# Mutating a minibinder against a Frisingicoccus zinc ribbon protein

The target was a zinc ribbon protein from Frisingicoccus, possibly a single domain of it.

Target sequence: MALRLCKKCRKTVLSKAVQCPYCGNPMEQHEEEIICKINNVDYDFTEIYKKMMAIDKNNLEWSHSEEMLEIIWEVYDLTQVRGTSSFCIEAVETGMLPSEYNAMTVEEWNEQVKKSTQNHVIIKCPYCGSIDVKKIFFGGFAQKQWHCKKCRSDF

Starting binder: SKMDEARRVAKKYLPEYVTDEQVSELVEANVGTARRQMALRPERSDARLVRILVMKLRLIFIDKGFDVPKEDTVKIAEALLAAAKA

Predicted structure:
Amino acid sequence: MALRLCKKCRKTVLSKAVQCPYCGNPMEQHEEEIICKINNVDYDFTEIYKKMMAIDKNNLEWSHSEEMLEIIWEVYDLTQVRGTSSFCIEAVETGMLPSEYNAMTVEEWNEQVKKSTQNHVIIKCPYCGSIDVKKIFFGGFAQKQWHCKKCRSDF
Amino acid sequence: SKMDEARRVAKKYLPEYVTDEQVSELVEANVGTARRQMALRPERSDARLVRILVMKLRLIFIDKGFDVPKEDTVKIAEALLAAAKA
Repeated sequence: MALRLCKKCRKTVLSKAVQCPYCGNPMEQHEEEIICKINNVDYDFTEIYKKMMAIDKNNLEWSHSEEMLEIIWEVYDLTQVRGTSSFCIEAVETGMLPSEYNAMTVEEWNEQVKKSTQNHVIIKCPYCGSIDVKKIFFGGFAQKQWHCKKCRSDF
Repeated sequence: SKMDEARRVAKKYLPEYVTDEQVSELVEANVGTARRQMALRPERSDARLVRILVMKLRLIFIDKGFDVPKEDTVKIAEALLAAAKA
């Protein structure tokens, strides 16, 4: 009953399918499956999770890397929900996928981002130490809430 | 300037209620992304950099509920890359 993407045609298929019903691509079978229920739908994240855990977090730009963007797009294509950028980034940061997750609307996400910054002390850029930082309108993409005006980093 | 052109192109395709300050926020952040991606792998082609920018922009637009076609997003990405190289 779990779903995953066909690697060749990018269409959503049953995770246990041996062959994509749309393009005929053979589907790799996994001995153990990592399942995440999103909005009450079961998704097979086994291959996605492997990609997530391969992200090099020592690279301070890892959340904006090509590899991370590809993971985020794969999850968007699979689940068709909003907020998957922050979902994927949190999963990479923590090393854990939730067993269940409810997707937030764009409005709910933006409100949550705004609220999370209201109670902070002085915010410093972790890359250059500058306090010349601003809260960002378009920052919800990567769960990043701040932009450093000195070095142009998001954090 | 190339930054001014990038702002003009982005504003053209974004919803009219997006303010000039918000357009500047988008442009500055994504020009920064392009510059950092060029620094990480200087061998990347312009086509690869445009693809990266389009991937990021389309996720941002989905998250904001903006209905910006892929072909218009490519034009924004090309202007951003030109600004990043200036």

All structures and changes in binding described here were computed, and none was checked by experiment.

## Round 1: Ile62Phe/Phe66Tyr

Binder Ile62, on helix 3, packed against target Trp73 and Tyr76, while binder Phe66, in the following loop, lay against target Phe138. The double mutant came out far behind the starting design in the prediction. It could not be placed reliably on the target. Both side chains grew, so crowding was plausible, but neither could be singled out.

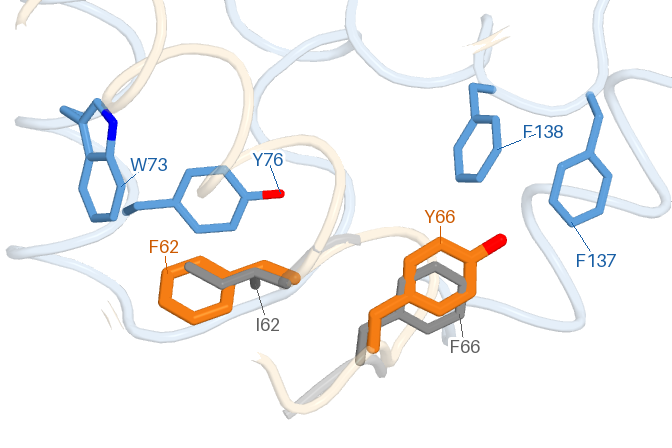
Ile62Phe/Phe66Tyr laid onto the earlier pose near target Trp73, Tyr76, Phe137 and Phe138, with old side chains gray, new ones orange and target residues blue. The close-ups each come from a single predicted structure, whose polar contacts are dashed; the description keeps to bonds found in a majority of the models.

## Round 2: Arg44Tyr

Binder Arg44, in the loop before helix 3, had no consistent contact with the target. Tyrosine there was predicted to strengthen binding greatly, and this design became the running best. The new ring only grazed target Glu66 and Glu67, too little to explain the gain. It may have steadied the binder's own loop.

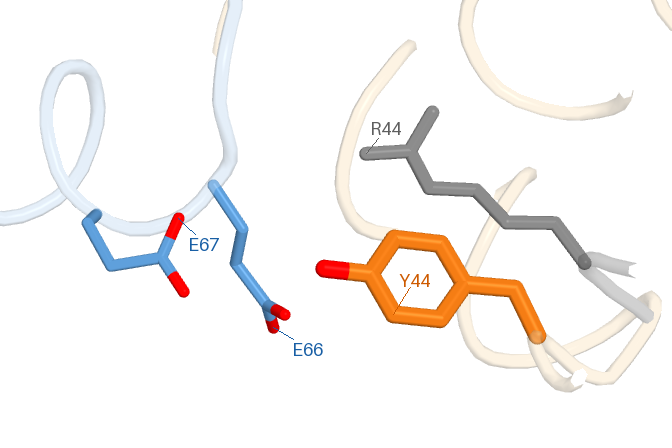
Arg44Tyr beside target Glu66 and Glu67.

## Round 3: Ser1Gly/Gln37Arg

Binder Ser1 made no lasting target contact, and Gln37, on helix 2, brushed target Glu61, His64 and Ser65. The pair ranked far worse than the running best. Gly1 stayed off the interface, while Arg37 packed against target His64 and hydrogen-bonded to its backbone. These added contacts did not account for the loss.

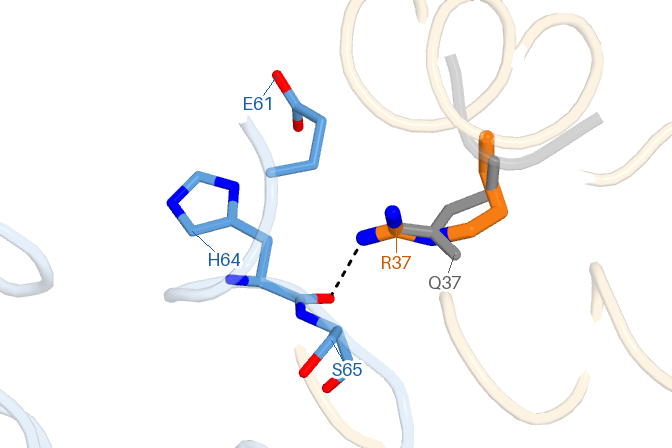
Gln37Arg with target Glu61, His64 and Ser65.

## Round 4: Gln37Glu/Asp63Asn

Binder Gln37 sat at the edge of target Glu61, His64 and Ser65, and Asp63, on helix 3, lightly touched target Arg82. Together the mutations were predicted to destabilize the complex severely. Glu37 only skimmed target His64 and Ser65, and Asn63 formed a hydrogen bond to target Arg82. Placing an acid near target Glu61 or removing one near target Arg82 could each have been costly.

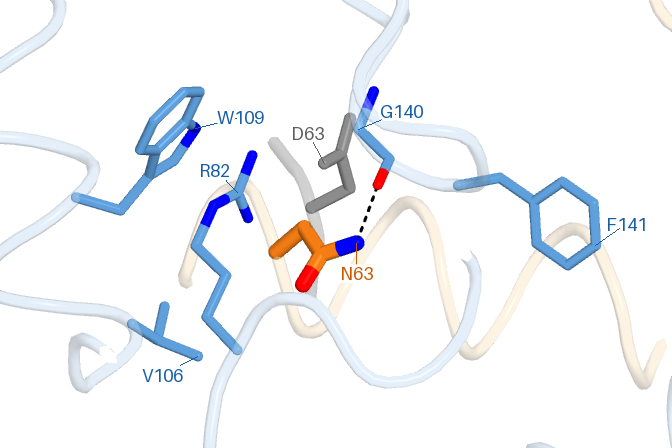
Asp63Asn among target Arg82, Val106, Trp109, Gly140 and Phe141.

## Round 5: Glu25Phe/Ile62Leu

Binder Glu25, on helix 2, hydrogen-bonded to the backbone of target Phe138, and Ile62 rested on target Trp73 and Tyr76. The combination was predicted to be neutral and was not kept.

Leu62 preserved the same packing, while Phe25 lay against target Phe138, Gly139 and Gln143. Binder Asp63 and Lys64 picked up contacts, but Gln22, Leu26 and Ile60 lost theirs with target Phe137 or Phe138. The gains and losses may have cancelled.

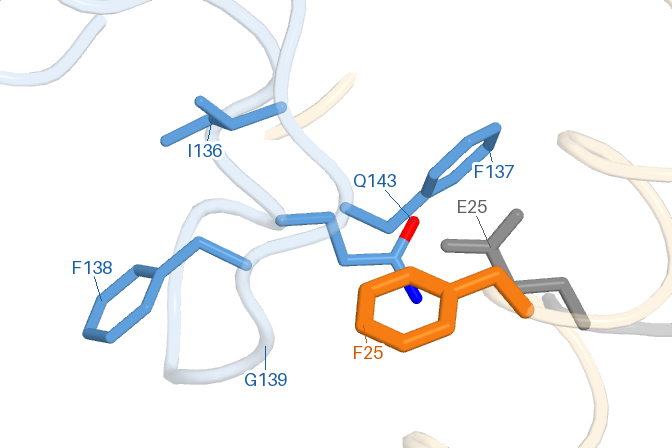
Glu25Phe near target Ile136, Phe137, Phe138, Gly139 and Gln143.

## Round 6: Gln22Glu/Lys56Tyr

Binder Gln22, on helix 2, packed on target Phe137, and Lys56, on helix 3, lay against target Leu69 and Phe141. This variant ranked much worse. Both replacements kept those contacts, and Tyr56 added a hydrogen bond to the backbone of target His64. However, binder Glu25 and Phe66 both let go of target Phe138. The rigid ring may have disturbed the fit, though the new charge at binder position 22 could also have mattered.

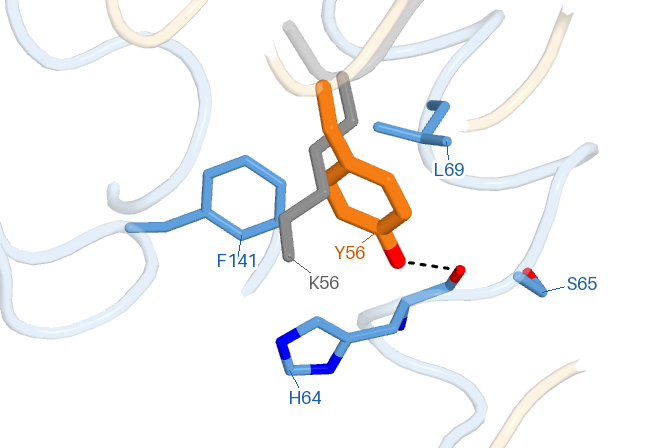
Lys56Tyr with target His64, Ser65, Leu69 and Phe141.

## Round 7: Met55Ser/Phe66Trp

Binder Met55, on helix 3, packed across target Leu69, Glu70 and Trp73 and made a backbone hydrogen bond with that tryptophan. Binder Phe66 touched target Phe137 and Phe138. The mutations were predicted to be strongly deleterious, and no dependable pose emerged. Serine probably left much of the methionine's hydrophobic seat empty, and tryptophan may have been too large for the loop position.

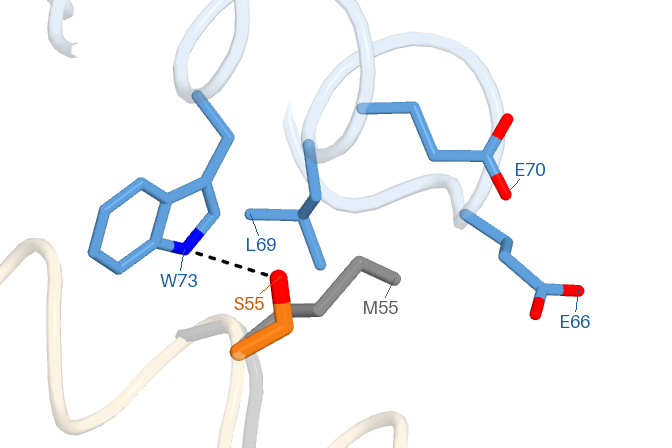
Met55Ser facing target Glu66, Leu69, Glu70 and Trp73.

## Round 8: Arg41Pro/Leu59His

Binder Arg41, in the loop after helix 2, only just reached target Glu67. Binder Leu59, on helix 3, nestled among target Ile72, Trp73 and Phe141. The prediction put this pair far behind, with no convincing binding mode. A polar histidine would likely suit that greasy pocket poorly, although proline might also have distorted the loop.

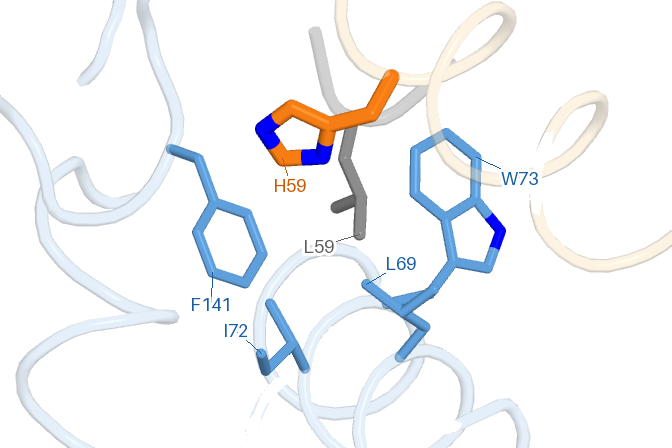
Leu59His with target Leu69, Ile72, Trp73 and Phe141.

## Round 9: Arg36Tyr/Arg58Phe

On binder helix 2, Arg36 packed against target Glu61 and formed a salt bridge with it. On helix 3, Arg58 lay on target Trp73. Exchanging both for aromatics was predicted to weaken binding sharply.

Both rings kept the packing, and Tyr36 hydrogen-bonded to target Asn59, but the salt bridge was gone and the binder shifted. Despite some new contacts elsewhere, binder Leu26 left target Phe138, Leu40 left target Glu61, and Met55 lost its hydrogen bond. The altered seating may have driven the loss.

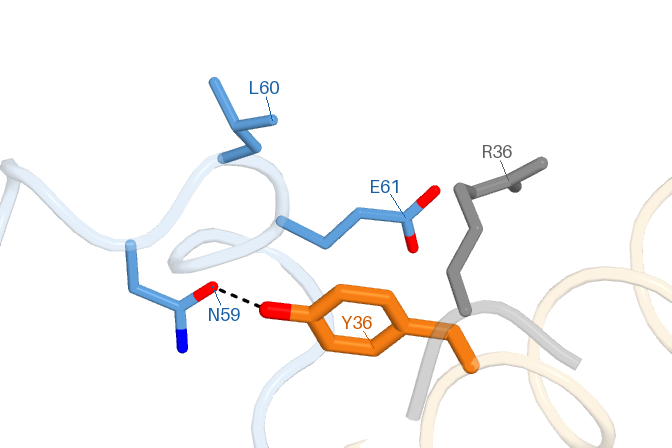
Arg36Tyr near target Asn59, Leu60 and Glu61.

## Round 10: Gln37Arg

Binder Gln37, in marginal contact with target Glu61, His64 and Ser65, was now mutated alone. The design came out behind in the prediction, though by less than in round 3. Arg37 again hydrogen-bonded to the backbone of target His64 and formed no salt bridge with target Glu61. One bond may not have repaid the cost of confining a long, charged side chain.

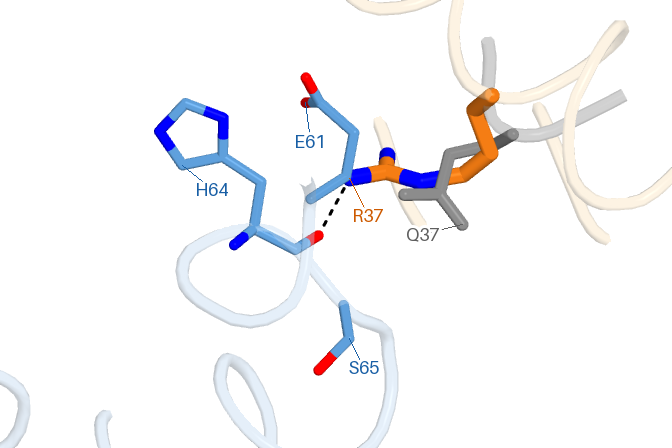
Gln37Arg alongside target Glu61, His64 and Ser65.

## Round 11: Lys56Tyr/Lys70Leu

Binder Lys56 packed on target Leu69 and Phe141, whereas Lys70, on helix 4, had no regular target partner. The changes were predicted to destabilize the complex greatly, and the model gave no trustworthy pose. Tyr56 had now appeared in two large losses with different companions. That suggested a poor fit for the ring, although it was never tested alone.

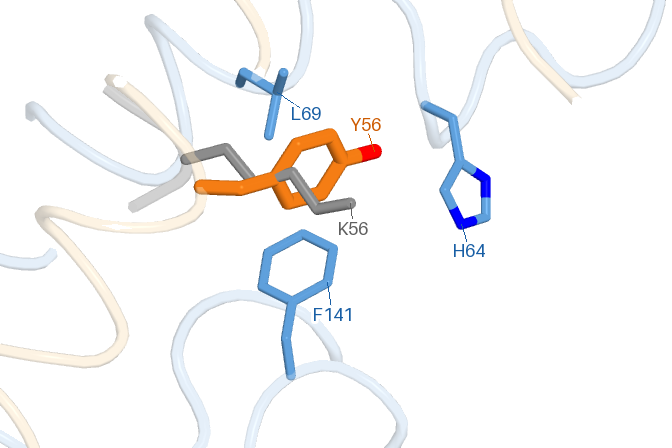
Lys56Tyr next to target His64, Leu69 and Phe141.

## Round 12: Val18Phe/Met55Trp

Binder Val18, in a loop, grazed target Phe138, and Met55 spanned target Leu69, Glu70 and Trp73. Enlarging both ranked far worse and left the binder's placement uncertain. Tryptophan may have been too bulky to lie against the target helix. Together with round 7, this hinted that binder position 55 needed a medium-sized hydrophobic residue, though both rounds included a second mutation.

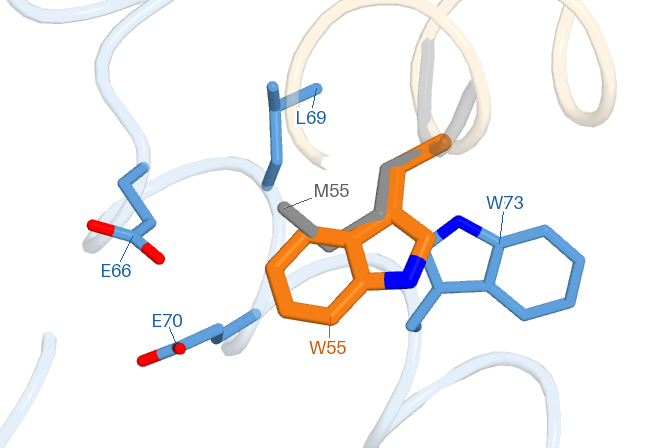
Met55Trp laid onto the earlier pose beside target Glu66, Leu69, Glu70 and Trp73.

## Round 13: Arg58Asn/Leu59Asn

Binder Arg58 and Leu59 both packed on target Trp73, with the leucine also reaching target Ile72 and Phe141. Two asparagines were predicted to be highly deleterious. No reliable complex was modelled. Short, polar side chains probably could not cover this hydrophobic surface, in line with the histidine variant of round 8.

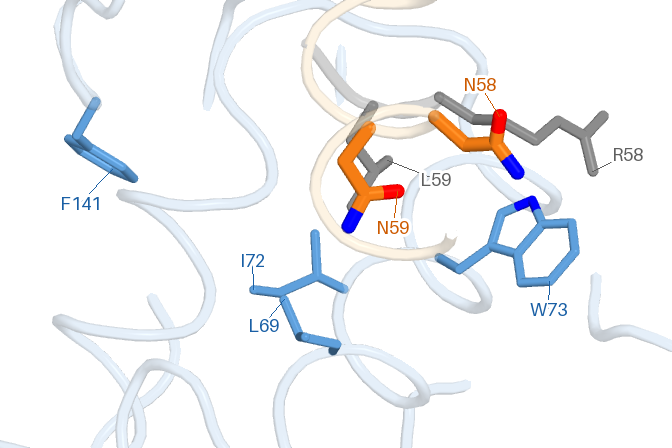
Arg58Asn/Leu59Asn with target Leu69, Ile72, Trp73 and Phe141.

## Round 14: Arg36Phe

Binder Arg36 held target Glu61 through packing and a salt bridge. Phenylalanine came out about level with the running best in the prediction and was not adopted.

The ring packed on target Leu60 and Glu61, perhaps making up for the lost charge pair. Elsewhere, binder Ile62 gained target Val106, while Glu25, Lys64 and Phe66 lost contacts with target Phe137 or Phe138. The salt bridge thus appeared replaceable, which pointed to the tyrosine hydroxyl or Arg58Phe as the trouble in round 9.

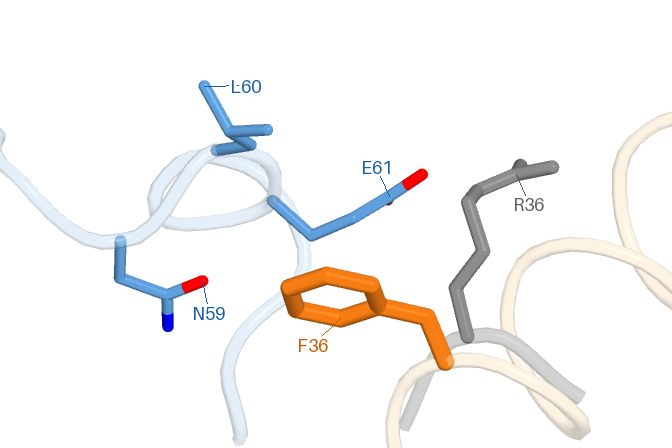
Arg36Phe near target Asn59, Leu60 and Glu61.

## Round 15: Ile52His

Binder Ile52, on helix 3, packed against target Glu66. Histidine was predicted to weaken binding. It kept that contact, reached target Leu69 and hydrogen-bonded to the backbone of target His64. Binder Tyr44 and Ile62 also gained contacts, while Lys64 moved from target Phe137 to the backbone of target Lys144. Burying a polar ring may have cost more than the new contacts returned.

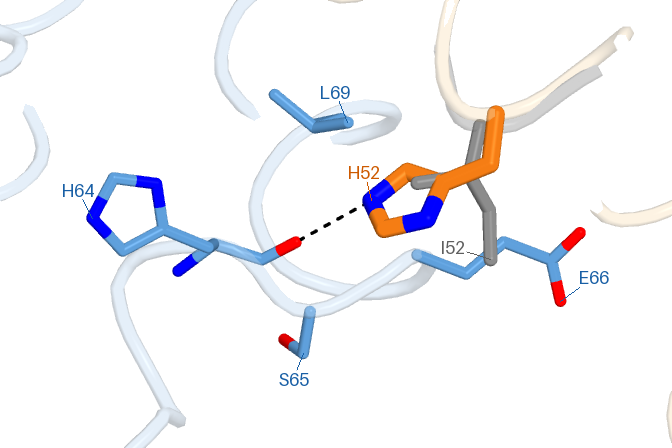
Ile52His with target His64, Ser65, Glu66 and Leu69.

## Round 16: Leu40Lys/Arg48Trp

Binder Leu40, on helix 2, rested on target Glu61, and Arg48, on helix 3, packed and formed a salt bridge with target Glu66. The variant ranked much worse, and its pose could not be assigned with confidence. Tryptophan could not pair with the acid, and lysine gave up a compact hydrophobic side chain, so either might have been responsible.

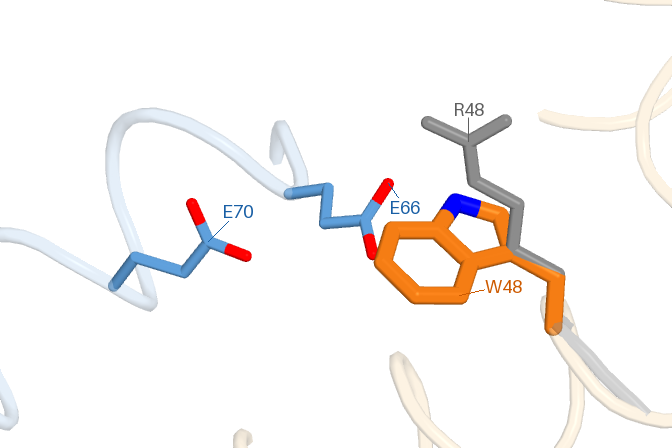
Arg48Trp laid onto the earlier pose by target Glu66 and Glu70.

## Round 17: Glu25Gln/Lys64Met

Binder Glu25 hydrogen-bonded to the backbone of target Phe138. Binder Lys64, on helix 3, bonded to the backbone of target Phe137 and packed on both phenylalanines. Removing the two charges was predicted to stabilize the complex, and this became the running best.

Gln25 barely met target Phe138, while Met64 packed on target Phe138 and Gln145. Binder Leu26 and Asn30 engaged target Gly139, and Tyr17 reached target Thr117, although Gln22 and Ile60 lost contacts with the phenylalanines. Uncharged side chains may have been easier to bury against this nonpolar loop, but the credit could not be divided.

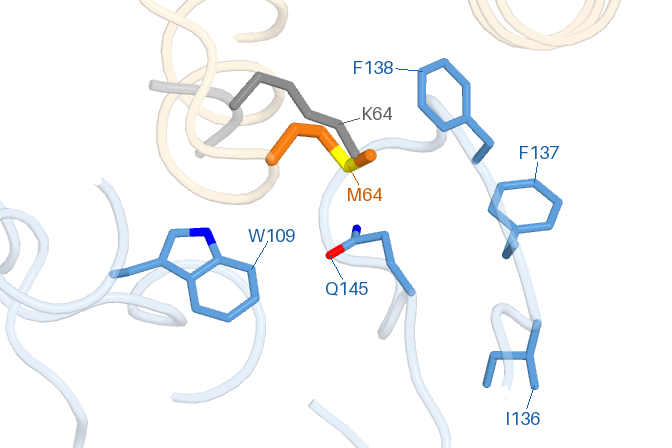
Lys64Met among target Trp109, Ile136, Phe137, Phe138 and Gln145.

## Round 18: Lys56Met/Phe66Met

In the new running best, binder Lys56 hydrogen-bonded to target His64 and packed on target His64, Leu69 and Phe141. Binder Phe66 touched target Phe138. The two methionines came out ahead in the prediction and were kept.

Met56 packed only on target Phe141, Met66 had no persistent target contact, and binder Leu40 gained target Leu60. Contacts alone did not explain the improvement. Methionine at binder position 56 may have offered lysine's flexible reach without a buried charge or tyrosine's bulk, but its effect was not isolated.

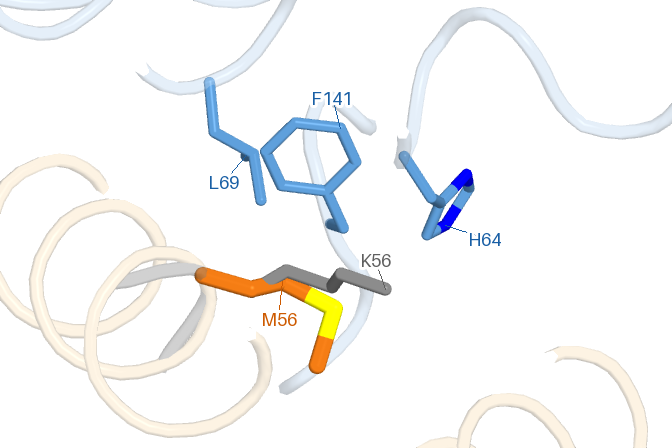
Lys56Met with target His64, Leu69 and Phe141.

## The best design

The round 18 design was the best overall, carrying Glu25Gln/Arg44Tyr/Lys56Met/Lys64Met/Phe66Met. It ranked far better than the start, and its interface was predicted with confidence.

Final binder: SKMDEARRVAKKYLPEYVTDEQVSQLVEANVGTARRQMALRPEYSDARLVRILVMMLRLIFIDMGMDVPKEDTVKIAEALLAAAKA

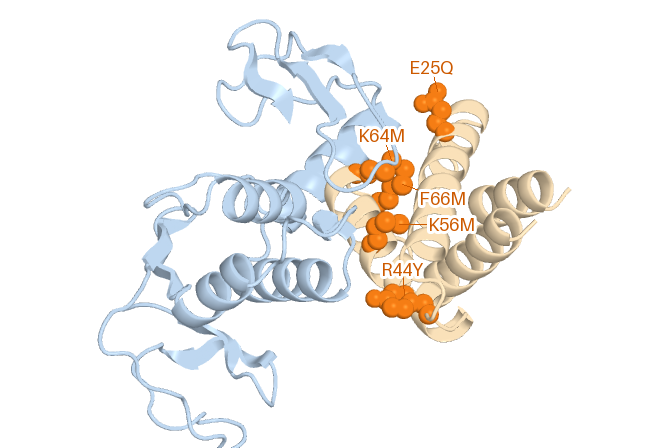
The final complex, with the target pale blue, the binder pale orange and the side chains that differ from the start as orange spheres.

## What the predictions favored

Binder helix 3 carried the core of the interface. Met55, Met56, Leu59, Ile60 and Ile62 covered target Leu69, Ile72, Trp73, Tyr76 and Phe141, with binder Arg58 also lying on target Trp73. The predictions favored medium-sized, nonaromatic hydrophobic residues here. Variants with polar residues at binder positions 52, 55 or 59, or aromatic rings at 55, 56, 58 or 62, all fell behind, though most carried a second mutation.

Along the target loop from Phe138 to Phe141, the predictions favored uncharged partners, with Gln25 and Met64 in the binder and Asn30 bonding to the target backbone. Binder position 66 accepted methionine, while variants with tyrosine or tryptophan fared badly.

Around this core, the favored binder kept Arg48 against target Glu66, Asp63 near target Arg82, and Leu40 and a neutral Gln37 at target Glu61. Binder position 36 tolerated arginine or phenylalanine. Tyr44 gave the only large predicted gain despite minimal contact, whereas new hydrogen bonds to the backbone of target His64 appeared only in variants that ranked worse.